Tuning a helical minibinder against a Haloplanus PAS domain protein

A helical tyrosine, its broad ring tipped with a hydroxyl, is the landmark of this site on the PAS domain S-box protein from Haloplanus. Around it lie hydrophobic side chains, and farther along runs a stretch rich in arginine.

The target sequence, possibly one domain of the protein, is: MSDGADRASTVGGDERFEQVLDRILDGVFALDTEWRFTYLNEWARELVHDAVGEADAAEELVGRTLWEVFPDARGTTFEERYRKAMRTGESVTFDEYYAPLDVWFEVRAYPSATGLTVCFRDVTERRRRREELEFRETALREMYDVVADRESSFEARVDDLLRIGQRVFGTDYATLSRVQTRR

The starting design, a 63-residue minibinder with two helices, is: NAKRLVEKYKALNQKDVALFQKLEDLEDSDDGDEDEEDIIEEAIEEVEEEMQETFLEMIRALQ

A model of the two together, with the target as the first chain:
């Protein structure tokens, strides 16, 4: 018997609960042991809409298989990991690129006696930002080397910094740098 | 002069990394506040603009 009184005593719980669910960007769907959808939350249904188009998304999804709805997941890490989870009864967590949407998903799959529950999140911007931060770390080391190098000519050092700036900030930065260094 | 600007850029980069870490923590939290995420994203933009300006100053300081 759960102690629901503590949770029920939270003022504004109903409105905050819906706000929390709206802020949880995880898609959730559930499958039976035959890979048929038994449940999809709003974000999971939006993913189907984005992936299969309006006409197919209008059809009832419950009862259809994951593989019919997402044929491009076949032959990928998604299929391998989901089948492993279902076979072993052990949950899996993985990141995988889904080419049809150009999206990296962080996926958690939880098997049970009745099937598989899958939670997923779009981590594309997070991964891109982490890659960008790694580039900046390398670029910082190069900046220090250029600035500390007193043997190279002024023109060589400026050229090196401009190349670093092009990698970190892009082509527009190099154009802007030329305008500012004209002074 | 340019050496001091590299140190300033390094400090700004560390602040940017910390801001991205806070954003990731909010995205992973059940208590995530969309207004707080917007504030952090604006702070990231400001830091990255200052990083760009610092880099331009660094080029000028080579003279």
């Amino acid at each position: 018997m759960s102690d629901g009184a503590d949770r029920a005593s939270t003022v504004g719980g109903d409105e905050r609960f819906e706000q929390v669910l709206d802020r949880i960007l995880d898609g959730v769907f559930a499958l039976d042991t035959e890979w048929r959808f038994t449940y999809l939350n709003e974000w999971a249904r939006e993913l189907v809409h984005d992936a299969v188009g309006e006409a197919d998304a209008a059809e009832e999804l419950v009862g259809r298989t994951l593989w019919e709805v997402f044929p491009d997941a076949r032959g990928t890490t998604f299929e391998e990991r989901y089948r492993k989870a279902m076979r072993t009864g052990e949950s899996v967590t993985f990141d995988e690129y889904y080419a049809p949407l150009d999206v990296w998903f962080e996926v958690r799959a939880y098997p049970s006696a009745t099937g598989l529950t899958v939670c997923f999140r779009d981590v594309t911007e997070r991964r891109r930002r982490r890659e960008e931060l790694e580039f900046r770390e390398t670029a910082l080391r190069e900046m220090y080397d250029v600035v500390a190098d007193r043997e190279s000519s002024f023109e060589a050092r400026v050229d090196d910094l401009l190349r670093i700036g092009q990698r970190v900030f892009g082509t527009d930065y190099a154009t802007l740098s030329r305008v500012q260094t004209r002074r | 002069n340019a050496k001091r600007l590299v140190e300033k850029y390094k400090a700004l980069n560390q602040k940017d990394v910390a801001l991205f870490q806070k954003l990731e923590d909010l995205e992973d939290s059940d208590d995530g506040d969309e207004d707080e995420e917007d504030i952090i994203e604006e702070a990231i933009e400001e830091v990255e603009e200052e990083m760009q300006e610092t880099f331009l100053e660094m080029i000028r300081a080579l003279q």

That tyrosine is the target's Tyr144. Mutations are always in the binder, and each candidate is compared with the parent, the best design so far. All structures and outcomes here are computed predictions, and none is measured.

What happens when K3F, L56Q and I59W come together? The candidate scores below the parent. On the first helix, Phe3 rests on the target's Val147, which lysine only grazed. On the second, Gln56 gives up the target's Leu176, and Trp59 trades Leu161 for Val158 and Gln180 while keeping Leu162. The binder's Met58 and Gln63 also lose contacts, so the bulky tryptophan may unsettle this end, though no mutation can be singled out.

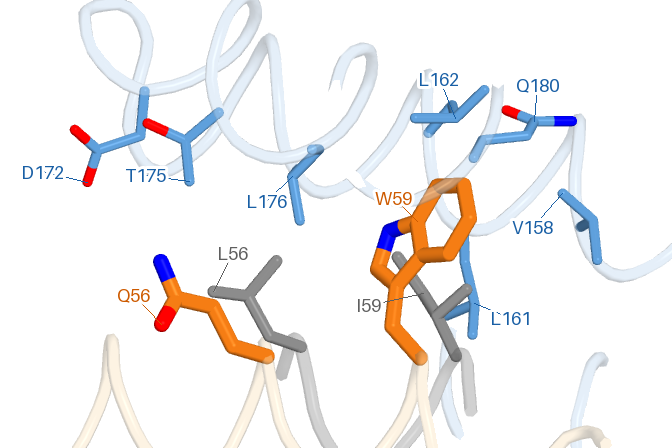
I59W and L56Q near the target's Leu161, Leu162 and Leu176, with old side chains gray, new ones orange and target residues blue. Only one of the repeated predictions is pictured each time, with dashes for its possible hydrogen bonds; a bond that most other predictions lack is treated as absent in the text.

What about F55W, L56E and R60N? This combination is predicted to weaken binding sharply, and no reliable pose emerges. The original Phe55 sits among the target's Met143, Leu161, Ile164, Gly165 and Phe169, Leu56 lies against Leu176, and Arg60 has no lasting partner. A larger ring and a new charge might each fit this hydrophobic surface poorly.

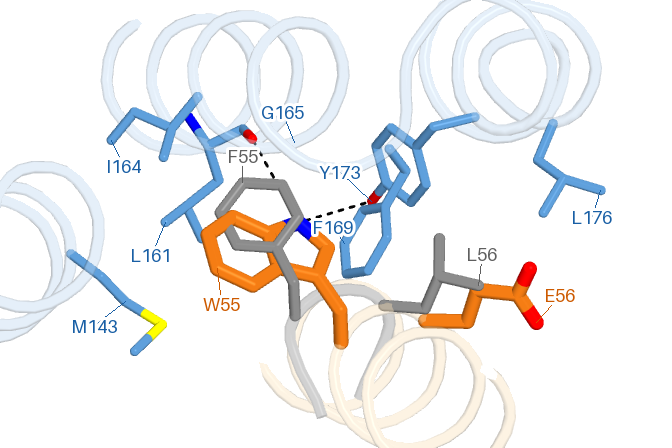
F55W and L56E with the target's Met143, Leu161, Phe169 and Leu176.

Does Q52R make a difference? The calculation rates it about level with the parent, which stays. Arginine leans on the target's Phe169 just as glutamine did, suggesting that either side chain's carbon stem serves.

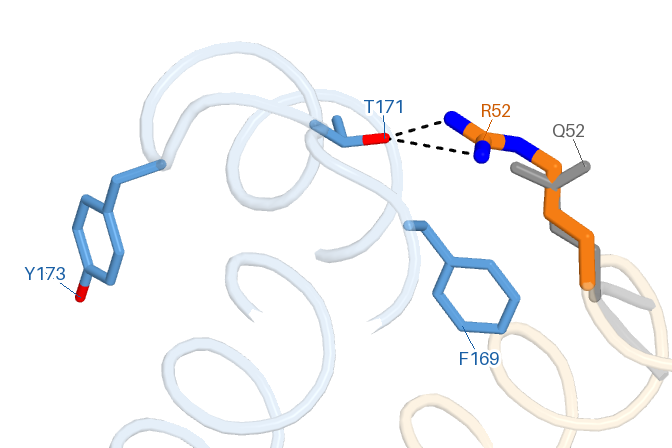
Q52R beside the target's Phe169, Thr171 and Tyr173.

How does K3M fare? The modelled interface improves, and this candidate becomes the parent. Where lysine only brushed the target's Val147, methionine settles against Tyr144, Val147 and Ala148. A flexible, uncharged side chain plausibly covers this patch without the cost of burying a charge.

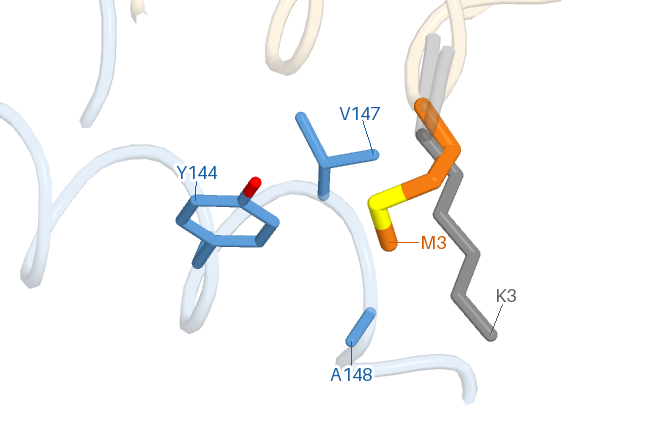
K3M with the target's Tyr144, Val147 and Ala148.

What follows from I59N, on the second helix? It scores far below the parent, and the binder cannot be placed with confidence. Isoleucine lay against the target's Leu161 and Leu162. Asparagine offers them a polar amide and is a poorer helix former, either of which could explain the drop.

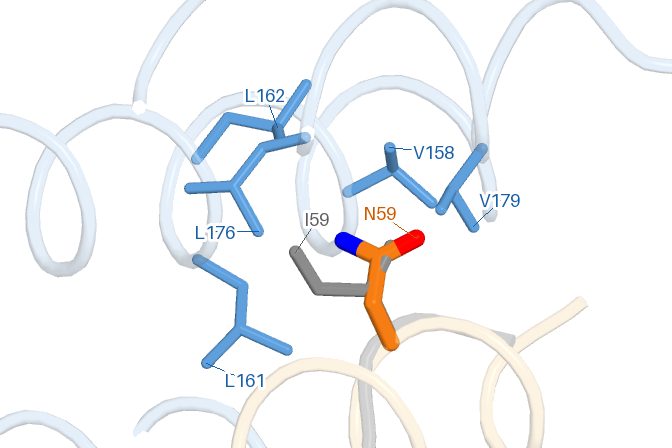
I59N with the target's Val158, Leu161 and Leu162.

And L56W, one turn away? Predicted binding is essentially unchanged, so the parent stands. Leucine packed against the target's Leu176, whereas tryptophan only skims Leu176 and Val179. Loosening this contact costs little, which suggests that it is peripheral.

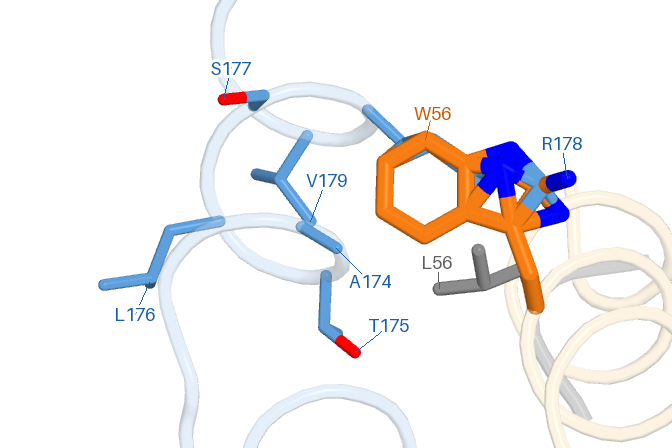
L56W near the target's Leu176 and Val179.

What does F55N do? It is disfavored by the calculation. Asparagine keeps the target's Met143 but no longer reaches Leu161, Ile164, Gly165 or Phe169, and the binder's Met58 slips off Val147 and Leu161. Small gains elsewhere, including the binder's Met51 against Phe169, apparently cannot replace a ring that fills this hollow.

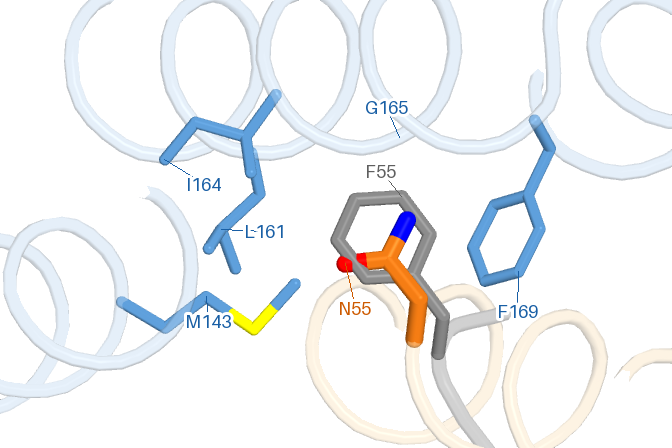
F55N among the target's Met143, Leu161, Ile164, Gly165 and Phe169.

How do N13H, F20Y and E41K perform together? They are predicted to strengthen binding, and all are carried forward. His13 preserves asparagine's hydrogen bond to the target's Glu137 and adds packing against Arg136, Glu137 and Leu140. Tyr20 keeps phenylalanine's contacts with the target's Arg129 and Leu133, while position 41 has no steady partner before or after. Histidine, both polar and flat, is a plausible contributor, but it is not tested alone.

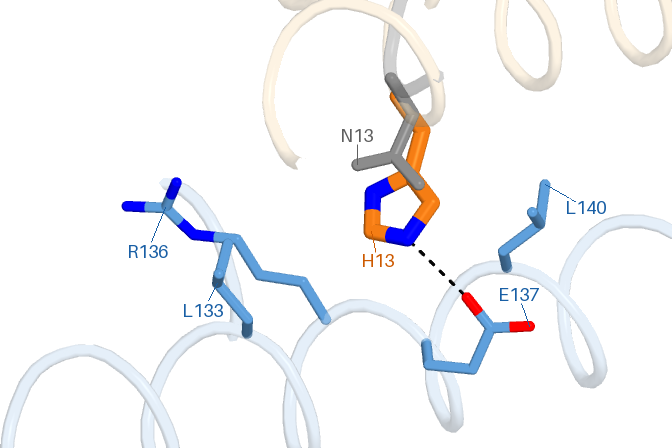
N13H with the target's Leu133, Arg136, Glu137 and Leu140.

What comes of Y9F, K10R and E27M? The candidate scores above the parent and replaces it. Phe9 retains the target's Leu140, Met143 and Phe169 and adds Arg136, while Arg10 lies on Leu140 and Tyr144 as lysine did. Position 27 abandons salt bridges to the target's Arg126 and Arg129, and methionine instead packs along the Leu21, Asp22 and Arg23 loop, with a backbone hydrogen bond to Arg23. The pose shifts, and the binder's Tyr20 meets the target's Val20. The added packing may outweigh the lost charge pairs, though the credit belongs to the set.

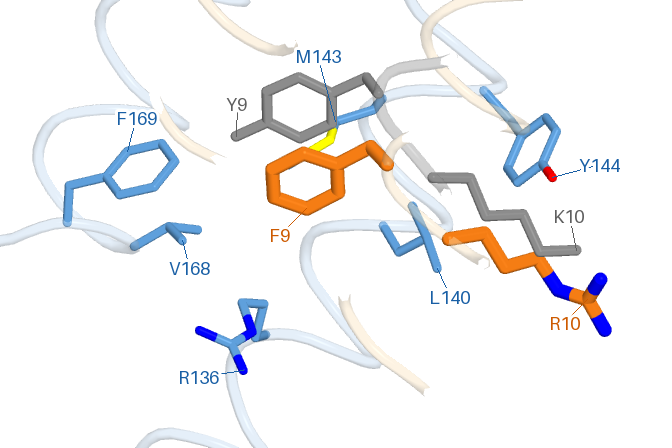
Y9F and K10R with the target's Arg136, Leu140, Met143, Tyr144 and Phe169.

Where do E7R, F9M and E42M lead? The modelled interface holds about steady, and the parent is kept. Arg7 loses glutamate's hydrogen bond and packing with the target's Tyr144, Met9 keeps only Leu140 and Met143, and Met42 leaves Phe17. The binder's His13 gains Leu140 and its Met51 gains Phe169, but the contacts do not clearly explain why the losses cost so little.

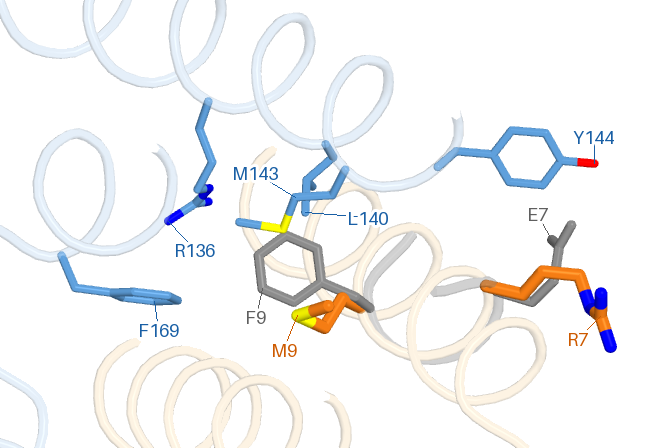
F9M and E7R with the target's Leu140, Met143, Tyr144 and Phe169.

What is the effect of E37S, E57Q and Q63N? The modelled interface deteriorates. Ser37 cannot keep glutamate's salt bridge to the target's Arg23, position 57 remains without a steady partner, and Asn63 touches Phe154 as glutamine did. The binder's first helix also loses packing on the target's Leu21 and Asp22. A looser hold on that loop is a reasonable, though unisolated, explanation.

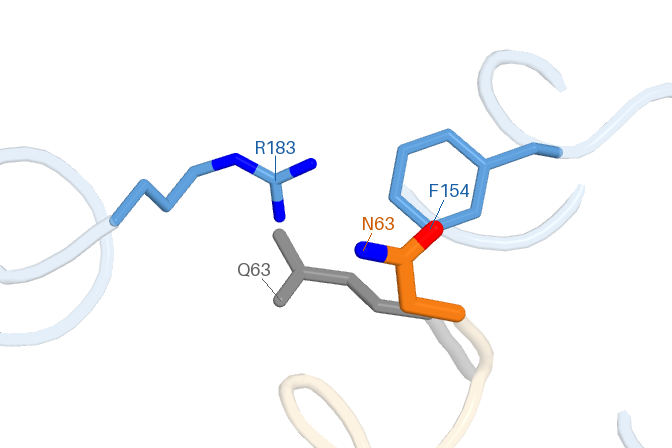
Q63N with the target's Phe154 and Arg183.

Does E24D, which removes a single methylene, matter? It is predicted to weaken binding. Aspartate keeps the salt bridge to the target's Arg130 and adds one to Arg126, but loses Leu21. The binder's Tyr20 also parts from the target's Val20 and Leu21, and its Met27 from Asp22. Glutamate's length seems to matter as well as its charge.

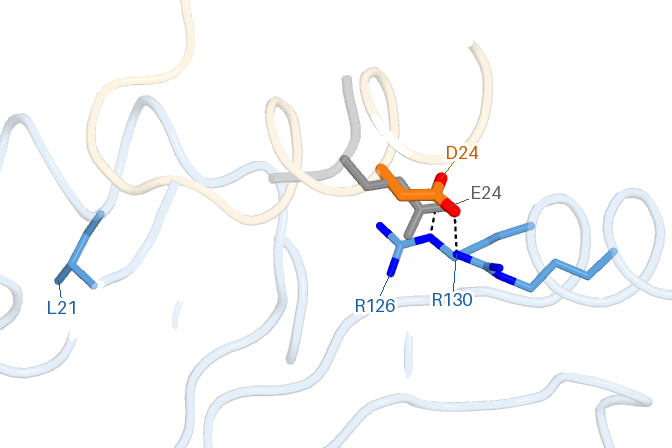
E24D with the target's Leu21, Arg126 and Arg130.

What if E24D is joined by E42Y and A61P? This candidate scores below the parent. In a shifted pose, Asp24 pairs with the target's Arg126 and Arg129, and the same contacts around Leu21 disappear. Tyr42 loses the target's Phe17, while Pro61 gains Phe154, although proline tends to disturb helices. Since E24D is disfavored alone, the other mutations need not be at fault.

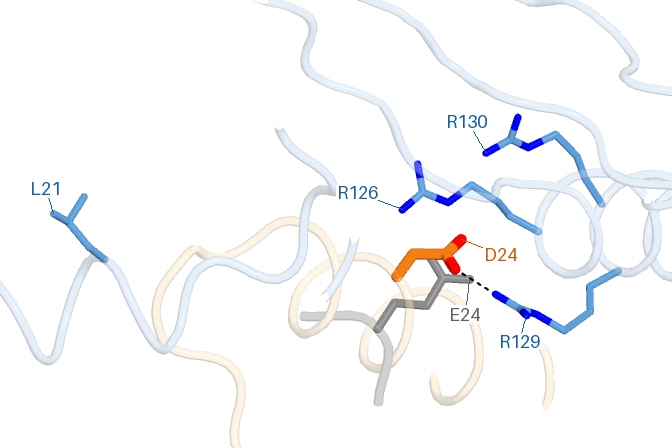
E24D with the target's Leu21, Arg126, Arg129 and Arg130.

How does E7S compare? The calculation has no real preference, and the parent remains. Serine still hydrogen bonds to the target's Tyr144 but lacks glutamate's packing against it. Together with the candidate carrying E7R, this suggests a tolerant position.

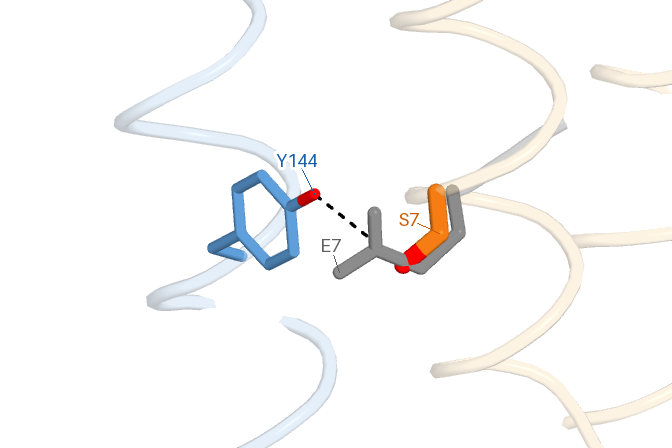
E7S beside the target's Tyr144.

What happens with D16I, I59Q and L62F? They are strongly disfavored by the calculation, which finds no dependable pose. In the parent, Asp16 forms a salt bridge with the target's Arg136, Ile59 covers Val158, Leu161 and Leu162, and Leu62 nestles among Phe154, Arg157, Val158 and Leu161. A polar residue at 59 echoes I59N, but the lost charge or the larger ring could also contribute.

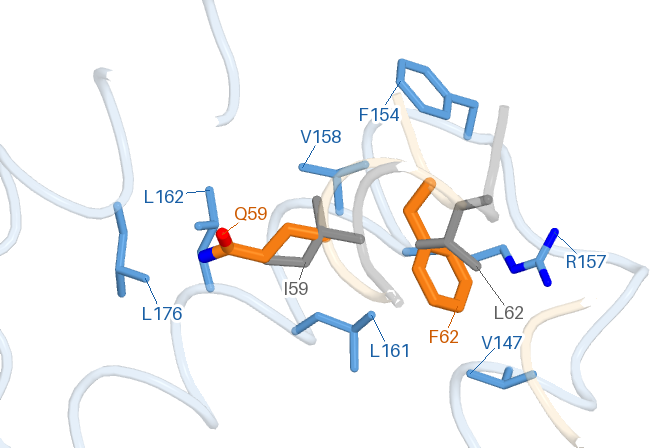
L62F and I59Q, laid onto the parent's pose, with the target's Phe154, Val158, Leu161 and Leu162.

The best design overall carries K3M, Y9F, K10R, N13H, F20Y, E27M and E41K. It scores far above the start, with a confidently predicted interface, and its sequence is: NAMRLVEKFRALHQKDVALYQKLEDLMDSDDGDEDEEDIIKEAIEEVEEEMQETFLEMIRALQ

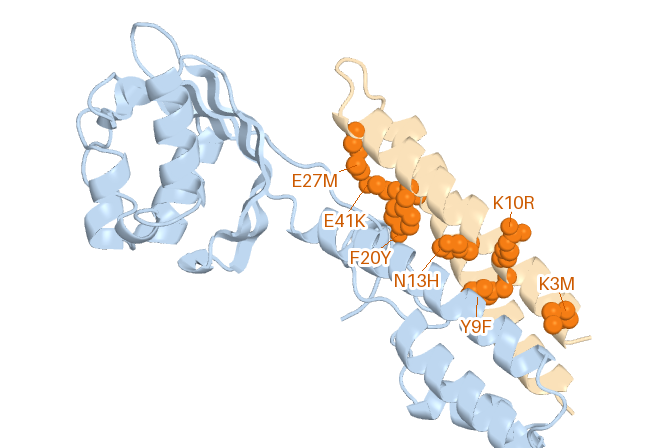
The whole final complex, with the target pale blue, the binder pale orange and the side chains that differ from the start as orange spheres.

What, then, does this target want? The predictions favor a hydrophobic anchor on the binder's second helix, with Phe55 in the hollow between the target's Met143 and Phe169, and Ile59 against Leu161 and Leu162, supported by the binder's Met58 and Leu62. On the first helix they favor methionine at 3, covering the target's Tyr144, Val147 and Ala148. Histidine at 13, able both to pack and to hydrogen bond, and methionine at 27, against the target's Leu21 loop, are favored as members of groups.

The target's arginines are met by the binder's Asp16, Glu24, Asp28 and Glu37, and position 24 does better with glutamate's reach. Binder positions 7, 52 and 56 appear more forgiving. The predictions argue against polar residues at 55 or 59 and, less certainly, against tryptophan at either, and they disfavor changes that loosen the packing around the target's Leu21.